User: The target is translation initiation factor 1A from TACK group archaea: MPKRKRIEEPESEDVPLPNDEEGTMLGVIQQFLGYDRARVLCADGKIRLCRIPGKYKKRMWMRVGDVVLVAPWEFQKDSRADILFRYKGSDLQKLEKEGYLDKLKKLLEVE

The starting binder is this nanobody: DVQLQASGGGSVQAGGSLRLSCVASQNVSNFFLVGWYRQVPGSQRERVALILGGLPDYAGSVEGRFTISRDNAKNSIYLQMNNLKPEDSAVYYCRAAYISVYWGQGTQVTVSS

The two are predicted to dock like this:
């Protein structure tokens, strides 16, 4: 079901939130490491090599500094994750209003 | 090696405005964090404003008065400071982060009563 509006940010039906029980968390993209990978500073303070979803060419414009949702892999949990979602616009403002950005801000405050 | 050049400081009376600029030696869009910090001698450097995921974030003491922005075409980071108060007097540093943290050399802002 194609969306007809592309004038503004892509419409997101649900804004996914980080969920400790699902093992998901927020991160910020530090660097792209090729076509399908990015280094992400994650909310738990760990830097992970993250896989970019295969549909990124049509749906996701990712840039250094974007806030993303990641899911660490079951193996190599501390060093690898999948990027599940990129937050922008009103979605990101909602995260801030609800306090989800606080951990990332602390990691970036000094140093 | 990244170099950040801050400018635009000066002396101004309370209620006045200043615009700080910071020019980077490489493309500013490569940084995952850009921001402005300030320091009064004898104190720790404190956050004034930063941009995270395209969203500006401000210290409570400056919210509503200061505006951070980034201009990728001019490779610059700005801080518009309005309604300045004497307690805003400090050396202001721009900051950028990539793999390492980079700081500008600072620009003095002095606000007199």
């Amino acid at each position: 079901m194609p969306k007809r509006k592309r004038i503004e940010e892509p419409e997101s039906e649900d804004v996914p939130l980080p969920n400790d029980e699902e093992g998901t968390m927020l991160g910020v993209i530090q660097q792209f490491l090729g076509y399908d990978r990015a280094r992400v500073l994650c909310a738990d303070g760990k830097i992970r090599l993250c896989r970019i979803p295969g549909k990124y060419k049509k749906r996701m414009w990712m840039r250094v500094g974007d806030v993303v949702l990641v899911a660490p892999w079951e193996f190599q949990k501390d060093s690898r994750a999948d990027i599940l979602f990129r937050y922008k616009g009103s979605d990101l403002q909602k995260l801030e209003k609800e306090g989800y950005l606080d951990k990332l801000k602390k990691l970036l405050e000094v140093e | 090696d990244v170099q950040l050049q801050a400018s635009g400081g000066g002396s101004v009376q309370a209620g006045g405005s200043l615009r700080l600029s910071c020019v980077a030696s490489q493309n500013v869009s490569n940084f995952f964090l850009v921001g402005w910090y300030r320091q009064v001698p004898g104190s720790q450097r404190e956050r004034v404003a930063l941009i995270l995921g395209g969203l500006p974030d401000y210290a409570g003491s400056v919210e509503g008065r200061f505006t951070i922005s980034r201009d990728n075409a001019k490779n610059s980071i700005y801080l518009q400071m309005n309604n300045l108060k004497p307690e805003d007097s400090a050396v202001y540093y721009c900051r950028a982060a990539y793999i390492s943290v980079y700081w500008g050399q600072g620009t003095q802002v002095t606000v007199s009563s």

Where do they meet?

Expert: Both the complexes and the binding outcomes discussed here are computed predictions, not measurements. Numbering runs sequentially along each chain, without an antibody scheme.

The site spans target strands, carrying Val28, Gln30, Gly65 and Val67, and helices, carrying Leu92, Glu96, Lys105 and Leu108. The binder's CDR1 and CDR2 loops supply mostly hydrophobic contacts. Its Asp57 forms a salt bridge with target Lys105, and its Arg95, in CDR3, hydrogen-bonds to the backbone of target Leu108. Each round mutates the incumbent, the best design so far, and is judged against it.

User: In the model, do binder Phe32 to Ala and Ala97 to Leu together tighten or loosen the complex?

Expert: They tighten the predicted complex greatly, and this becomes the incumbent. In CDR1, Phe32 lies against target Val28, Gln30 and Leu108, whereas alanine keeps only Gln30. In CDR3, Ala97 has no steady contact, but leucine reaches Gln30. Binder Leu52 also gains target Leu101. Shifting bulk between the loops may improve the fit, though neither mutation can be credited alone.

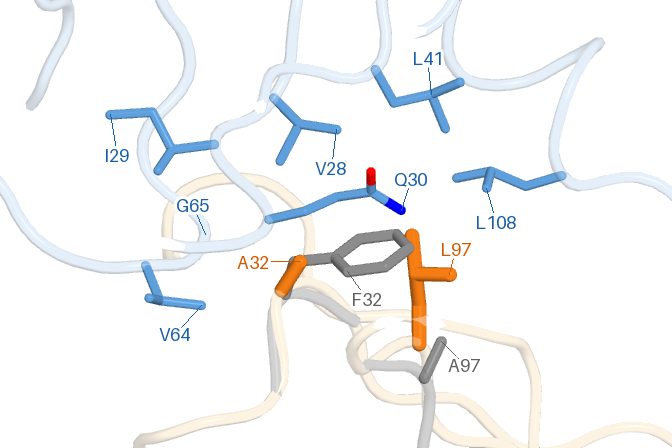
Phe32 to Ala and Ala97 to Leu near target Val28, Gln30 and Leu108, with old side chains gray, new ones orange and target residues blue. Here and below, any dashes link polar atoms that lie close in one sampled model; the text counts only contacts that most of the models share.

User: Does Phe31 to Thr do anything to binding?

Expert: Yes, predicted binding weakens sharply. Either residue at this CDR1 position only grazes target Val64, yet binder Ala32 loses target Gln30 and binder Leu52 loses target Val28. The ring may support the loop's shape, which its own slight contact would not reveal.

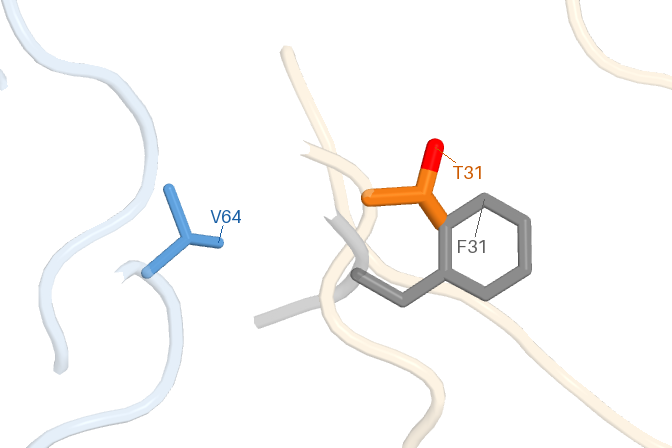
Phe31 to Thr beside target Val64.

User: Pick the word for Phe31 to Gln: stronger or weaker?

Expert: Weaker, and by a lot, in the prediction. The model cannot place this variant reliably, so there are no new contacts to read. Both polar replacements fare badly, suggesting that position 31 needs its hydrophobic bulk.

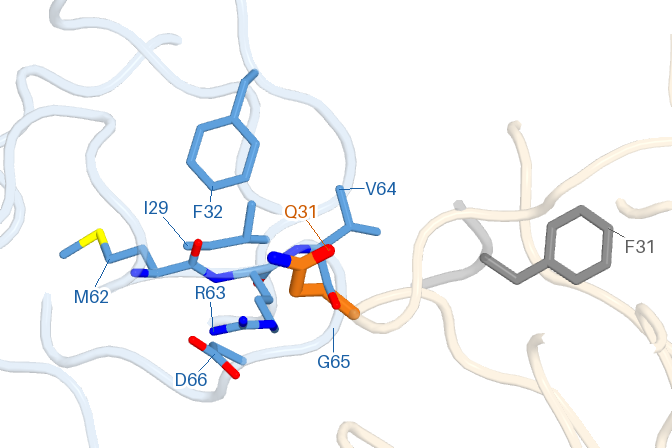
Phe31 to Gln, laid onto the earlier pose, near target Arg63, Val64 and Gly65.

User: Before I order Leu52 to Glu with Tyr98 to Asn, does the pair hurt binding?

Expert: Yes, predicted binding suffers badly, and no dependable pose emerges. In the incumbent, CDR2's Leu52 sits against target Val28, Val67 and Leu101, while CDR3's Tyr98 just brushes target Gln30. A charge in that greasy patch is a plausible cause, but the loss of the tyrosine could also matter.

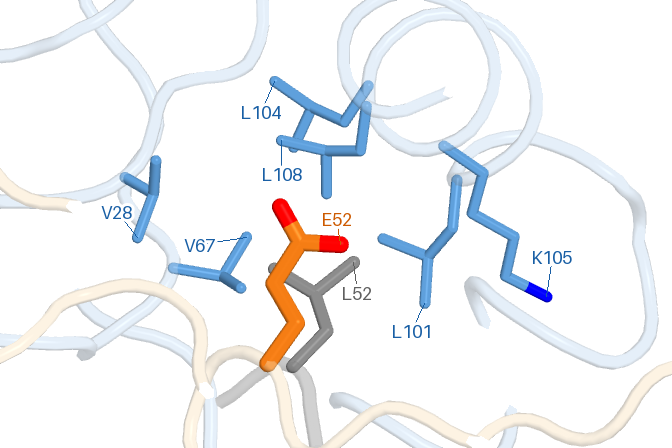
Leu52 to Glu, laid onto the earlier pose, among target Val28, Val67 and Leu101.

User: Does Leu33 to Ala raise, lower or preserve binding?

Expert: It raises predicted binding, giving a new incumbent. CDR1's Leu33 presses on target Leu108, which alanine hardly reaches, and binder Leu52 loses target Val67 and Leu101. However, Arg47 in the binder's framework gains a hydrogen bond to the backbone of target Lys105. The smaller side chain may let the binder settle differently against that helix.

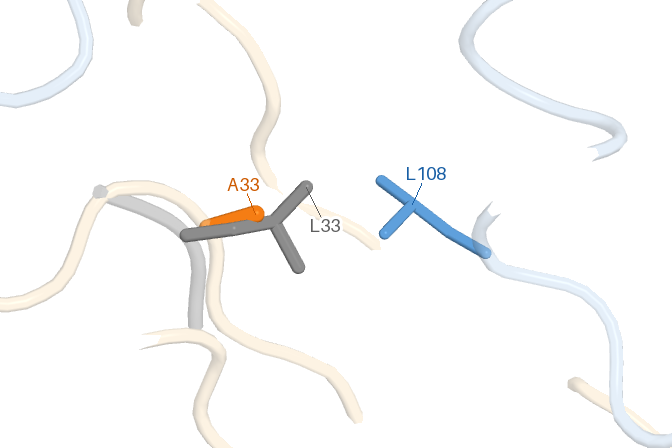
Leu33 to Ala beside target Leu108.

User: So if I introduce Leu97 to Asn, does binding go down?

Expert: Yes, it is predicted to drop steeply. Leu97 lightly touches target Val28, Gln30, Leu41 and Leu108, while asparagine settles against Leu108 alone. Despite some new contacts elsewhere, binder Tyr37 and Arg47 lose their hydrogen bonds to the target backbone. A polar amide probably suits this largely hydrophobic hollow poorly.

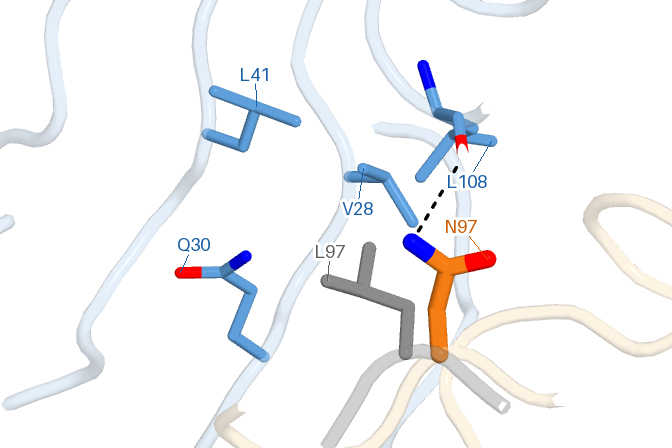
Leu97 to Asn among target Val28, Gln30, Leu41 and Leu108.

User: Does Ile99 to Ser tighten or loosen the modelled complex?

Expert: It loosens the modelled complex. Ile99, in CDR3, rests against target Gln31, whereas serine only skims target Gln30 and Arg39. Binder Tyr37 and Trp103 also lose target Val110. Serine seems too small to cover the glutamine's side chain.

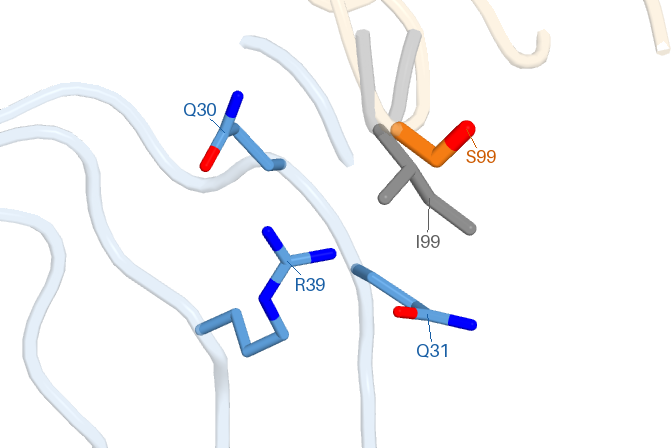
Ile99 to Ser near target Gln30, Gln31 and Arg39.

User: Does Leu50 to Tyr affect binding at all?

Expert: Yes, it weakens predicted binding. Leu50, in CDR2, contacts target Leu108, and tyrosine adds Lys105. But the framework loses its hold on target Val110, along with Arg47's hydrogen bond to the Lys105 backbone. The ring may gain local contact by displacing its neighbours.

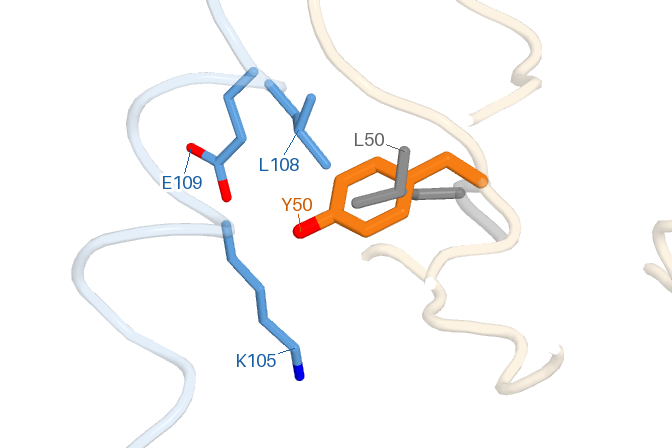
Leu50 to Tyr near target Lys105, Leu108 and Glu109.

User: Stronger or weaker for Leu50 to Phe with Arg95 to Val?

Expert: Weaker, the model predicts. Phenylalanine keeps target Leu108, but valine gives up Arg95's contact and backbone hydrogen bond with that residue. Binder Tyr37 and Arg47 lose their backbone hydrogen bonds too, and Arg47 lies near the like charge of target Lys105. This resembles the tyrosine result, although the two mutations cannot be separated.

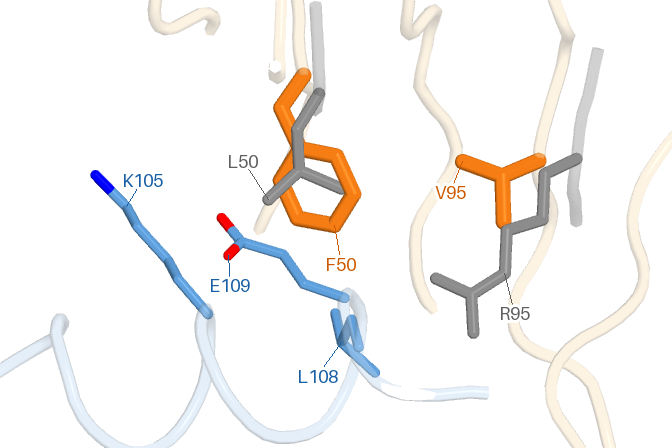
Leu50 to Phe and Arg95 to Val near target Lys105, Leu108 and Glu109.

User: If Leu55 to Tyr goes on the order sheet, does it hurt binding?

Expert: Yes, binding is expected to suffer. CDR2's Leu55 lies along a target helix at Leu92, Gln93 and Glu96. Tyrosine retains the polar residues but loses Leu92, so a branched aliphatic side chain probably fits this surface better than a flat ring.

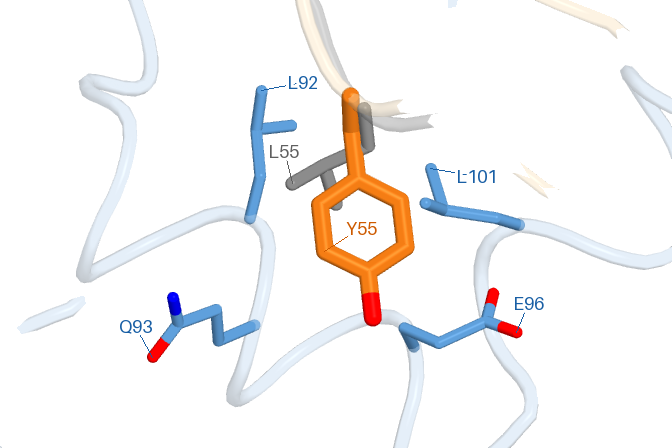
Leu55 to Tyr against target Leu92, Gln93 and Glu96.

User: Do Ala33 to Tyr and Ile99 to Glu together raise, lower or preserve binding?

Expert: They lower predicted binding substantially. Tyr33 restores firm contact with target Leu108, while Glu99 loses target Gln31 and makes a backbone hydrogen bond to Gln30. Binder Arg47's bond to target Lys105, gained when position 33 shrank, disappears. Renewed bulk at 33, lost hydrophobic cover at 99, or both could be responsible.

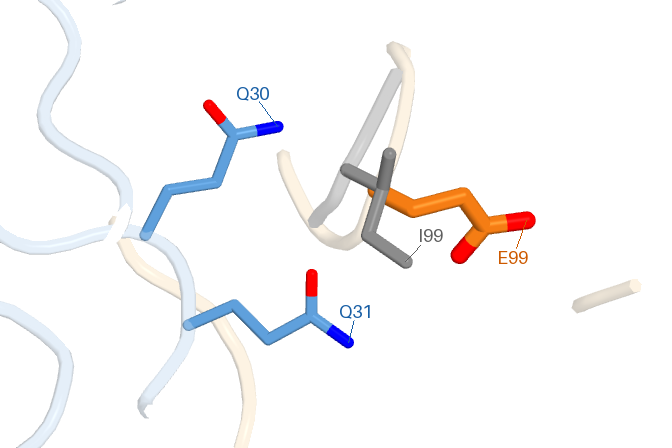
Ile99 to Glu beside target Gln30 and Gln31.

User: With Ile99 to Leu, does binding go down?

Expert: No, predicted binding holds about steady, and the incumbent keeps Ile99. Leucine covers target Gln31 as isoleucine does, and binder Leu52 picks up target Val67 and Leu104 without clear benefit. Size and hydrophobicity seem to matter more here than exact branching.

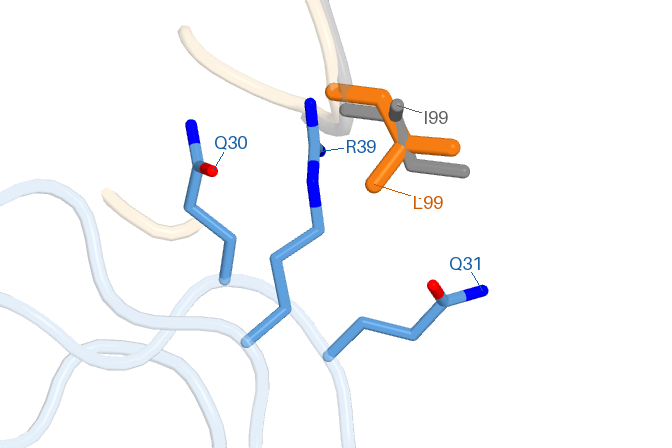
Ile99 to Leu near target Gln30, Gln31 and Arg39.

User: Do Leu50 to Val and Leu97 to Val tighten or loosen the computed complex?

Expert: They loosen it greatly in the prediction, leaving its geometry uncertain. In the incumbent, both leucines reach target Leu108, and Leu97 also brushes Val28, Gln30 and Leu41. Valine is hydrophobic but shorter, so it may fall short at either position or both.

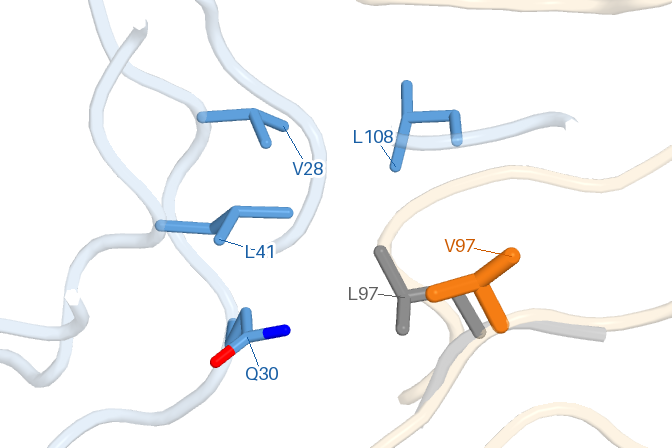
Leu97 to Val among target Val28, Gln30, Leu41 and Leu108.

User: Does Arg95 to Met do anything to binding?

Expert: Yes, it strengthens predicted binding, and the variant becomes the incumbent. Arginine touches target Leu108 and hydrogen-bonds to its backbone, while methionine makes no lasting target contact. The gains lie elsewhere: binder Arg47 and Leu50 close onto target Lys105, and binder Leu52 onto Leu104. Removing a bulky charge may let the helix sit closer. The earlier valine here came with Phe50, so it is no clean comparison.

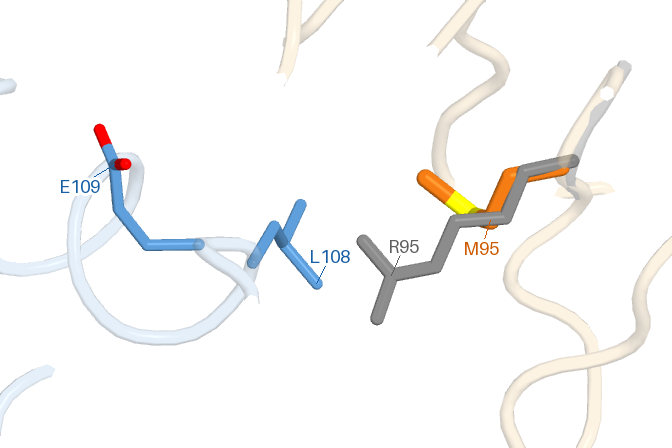
Arg95 to Met near target Leu108 and Glu109.

User: Is Leu55 to Phe with Ile99 to Ser stronger or weaker?

Expert: Weaker, by prediction. Phenylalanine keeps target Leu92 and Gln93 but loses Glu96. Serine gives up Ile99's contact with target Gln31 and its backbone hydrogen bond to Gln30, and binder Arg47 loses a salt bridge with target Glu109. Serine is unfavorable alone in an earlier round, so phenylalanine's share is unclear.

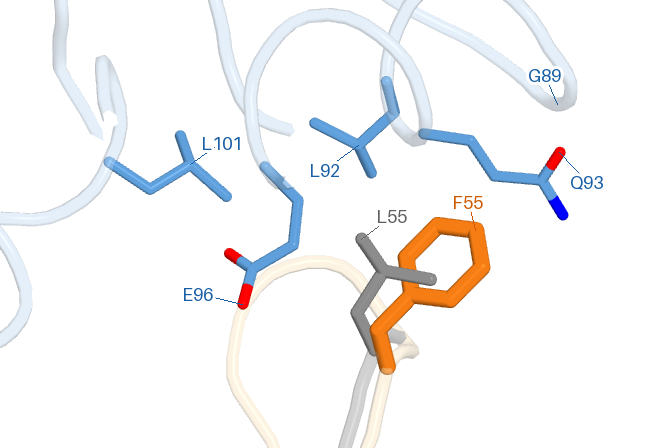
Leu55 to Phe against target Leu92, Gln93 and Glu96.

User: Before I order Ala32 to Tyr, does it hurt binding?

Expert: Yes, predicted binding suffers. Alanine touches only target Gln30, while tyrosine adds Val28 and a hydrogen bond to Gln30. Yet binder Tyr37 shifts its backbone hydrogen bond from target Leu108 to Val110, binder Arg45 loses Val110, and binder Arg47 loses its packing against target Lys105. A ring here may push the framework out of its preferred seat.

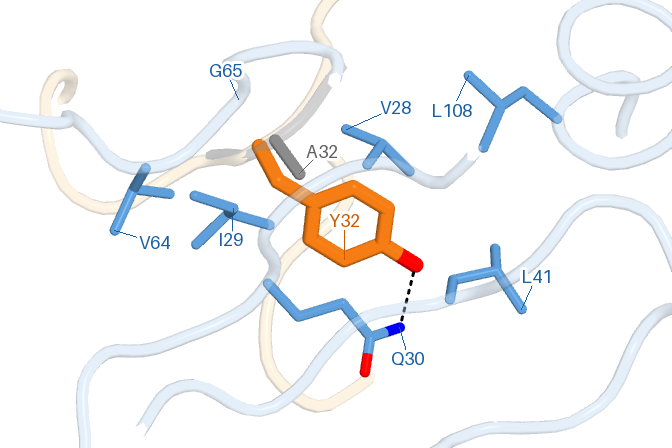
Ala32 to Tyr near target Val28, Gln30 and Leu108.

User: Which design comes out best overall?

Expert: The one carrying Phe32 to Ala, Leu33 to Ala, Arg95 to Met and Ala97 to Leu. It is predicted to bind far better than the start, with a confidently modelled interface: DVQLQASGGGSVQAGGSLRLSCVASQNVSNFAAVGWYRQVPGSQRERVALILGGLPDYAGSVEGRFTISRDNAKNSIYLQMNNLKPEDSAVYYCMALYISVYWGQGTQVTVSS

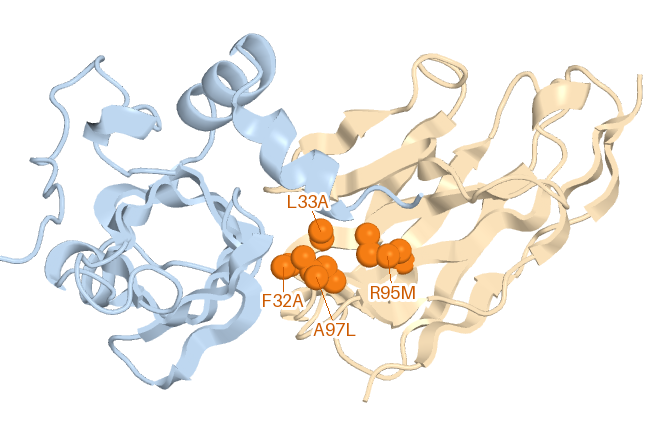
The whole final complex, with the target pale blue, the binder pale orange and side chains that differ from the start as orange spheres.

User: What does this target want from a binder?

Expert: The predictions favor medium-sized aliphatic side chains. In CDR2, that means Leu50 against target Lys105 and Leu108, Leu52 against Val28 and Leu104, and Leu55 along Leu92, Gln93 and Glu96. In CDR3, they favor leucine at 97 and isoleucine or leucine at 99, covering target Gln31, while the backbone at 98 and 99 hydrogen-bonds to Gln30.

They also favor keeping Phe31, with alanine at 32 and 33 and methionine over arginine at 95. These choices seem to let the framework hold the target's C-terminal end: binder Tyr37, Arg45 and Trp103 meet Val110, and Tyr37, Gln44 and Arg47 hydrogen-bond to the target backbone. Binder Arg47 and Asp57 add salt bridges to target Glu109 and Lys105, respectively.

The predictions argue against polar replacements at 31, 97 and 99, and against tyrosine at 32, 50 and 55. Charge at 52 and shortening at 50 or 97 look risky, though they appear only in paired mutations. An added local contact tends not to pay when the framework loses its grip.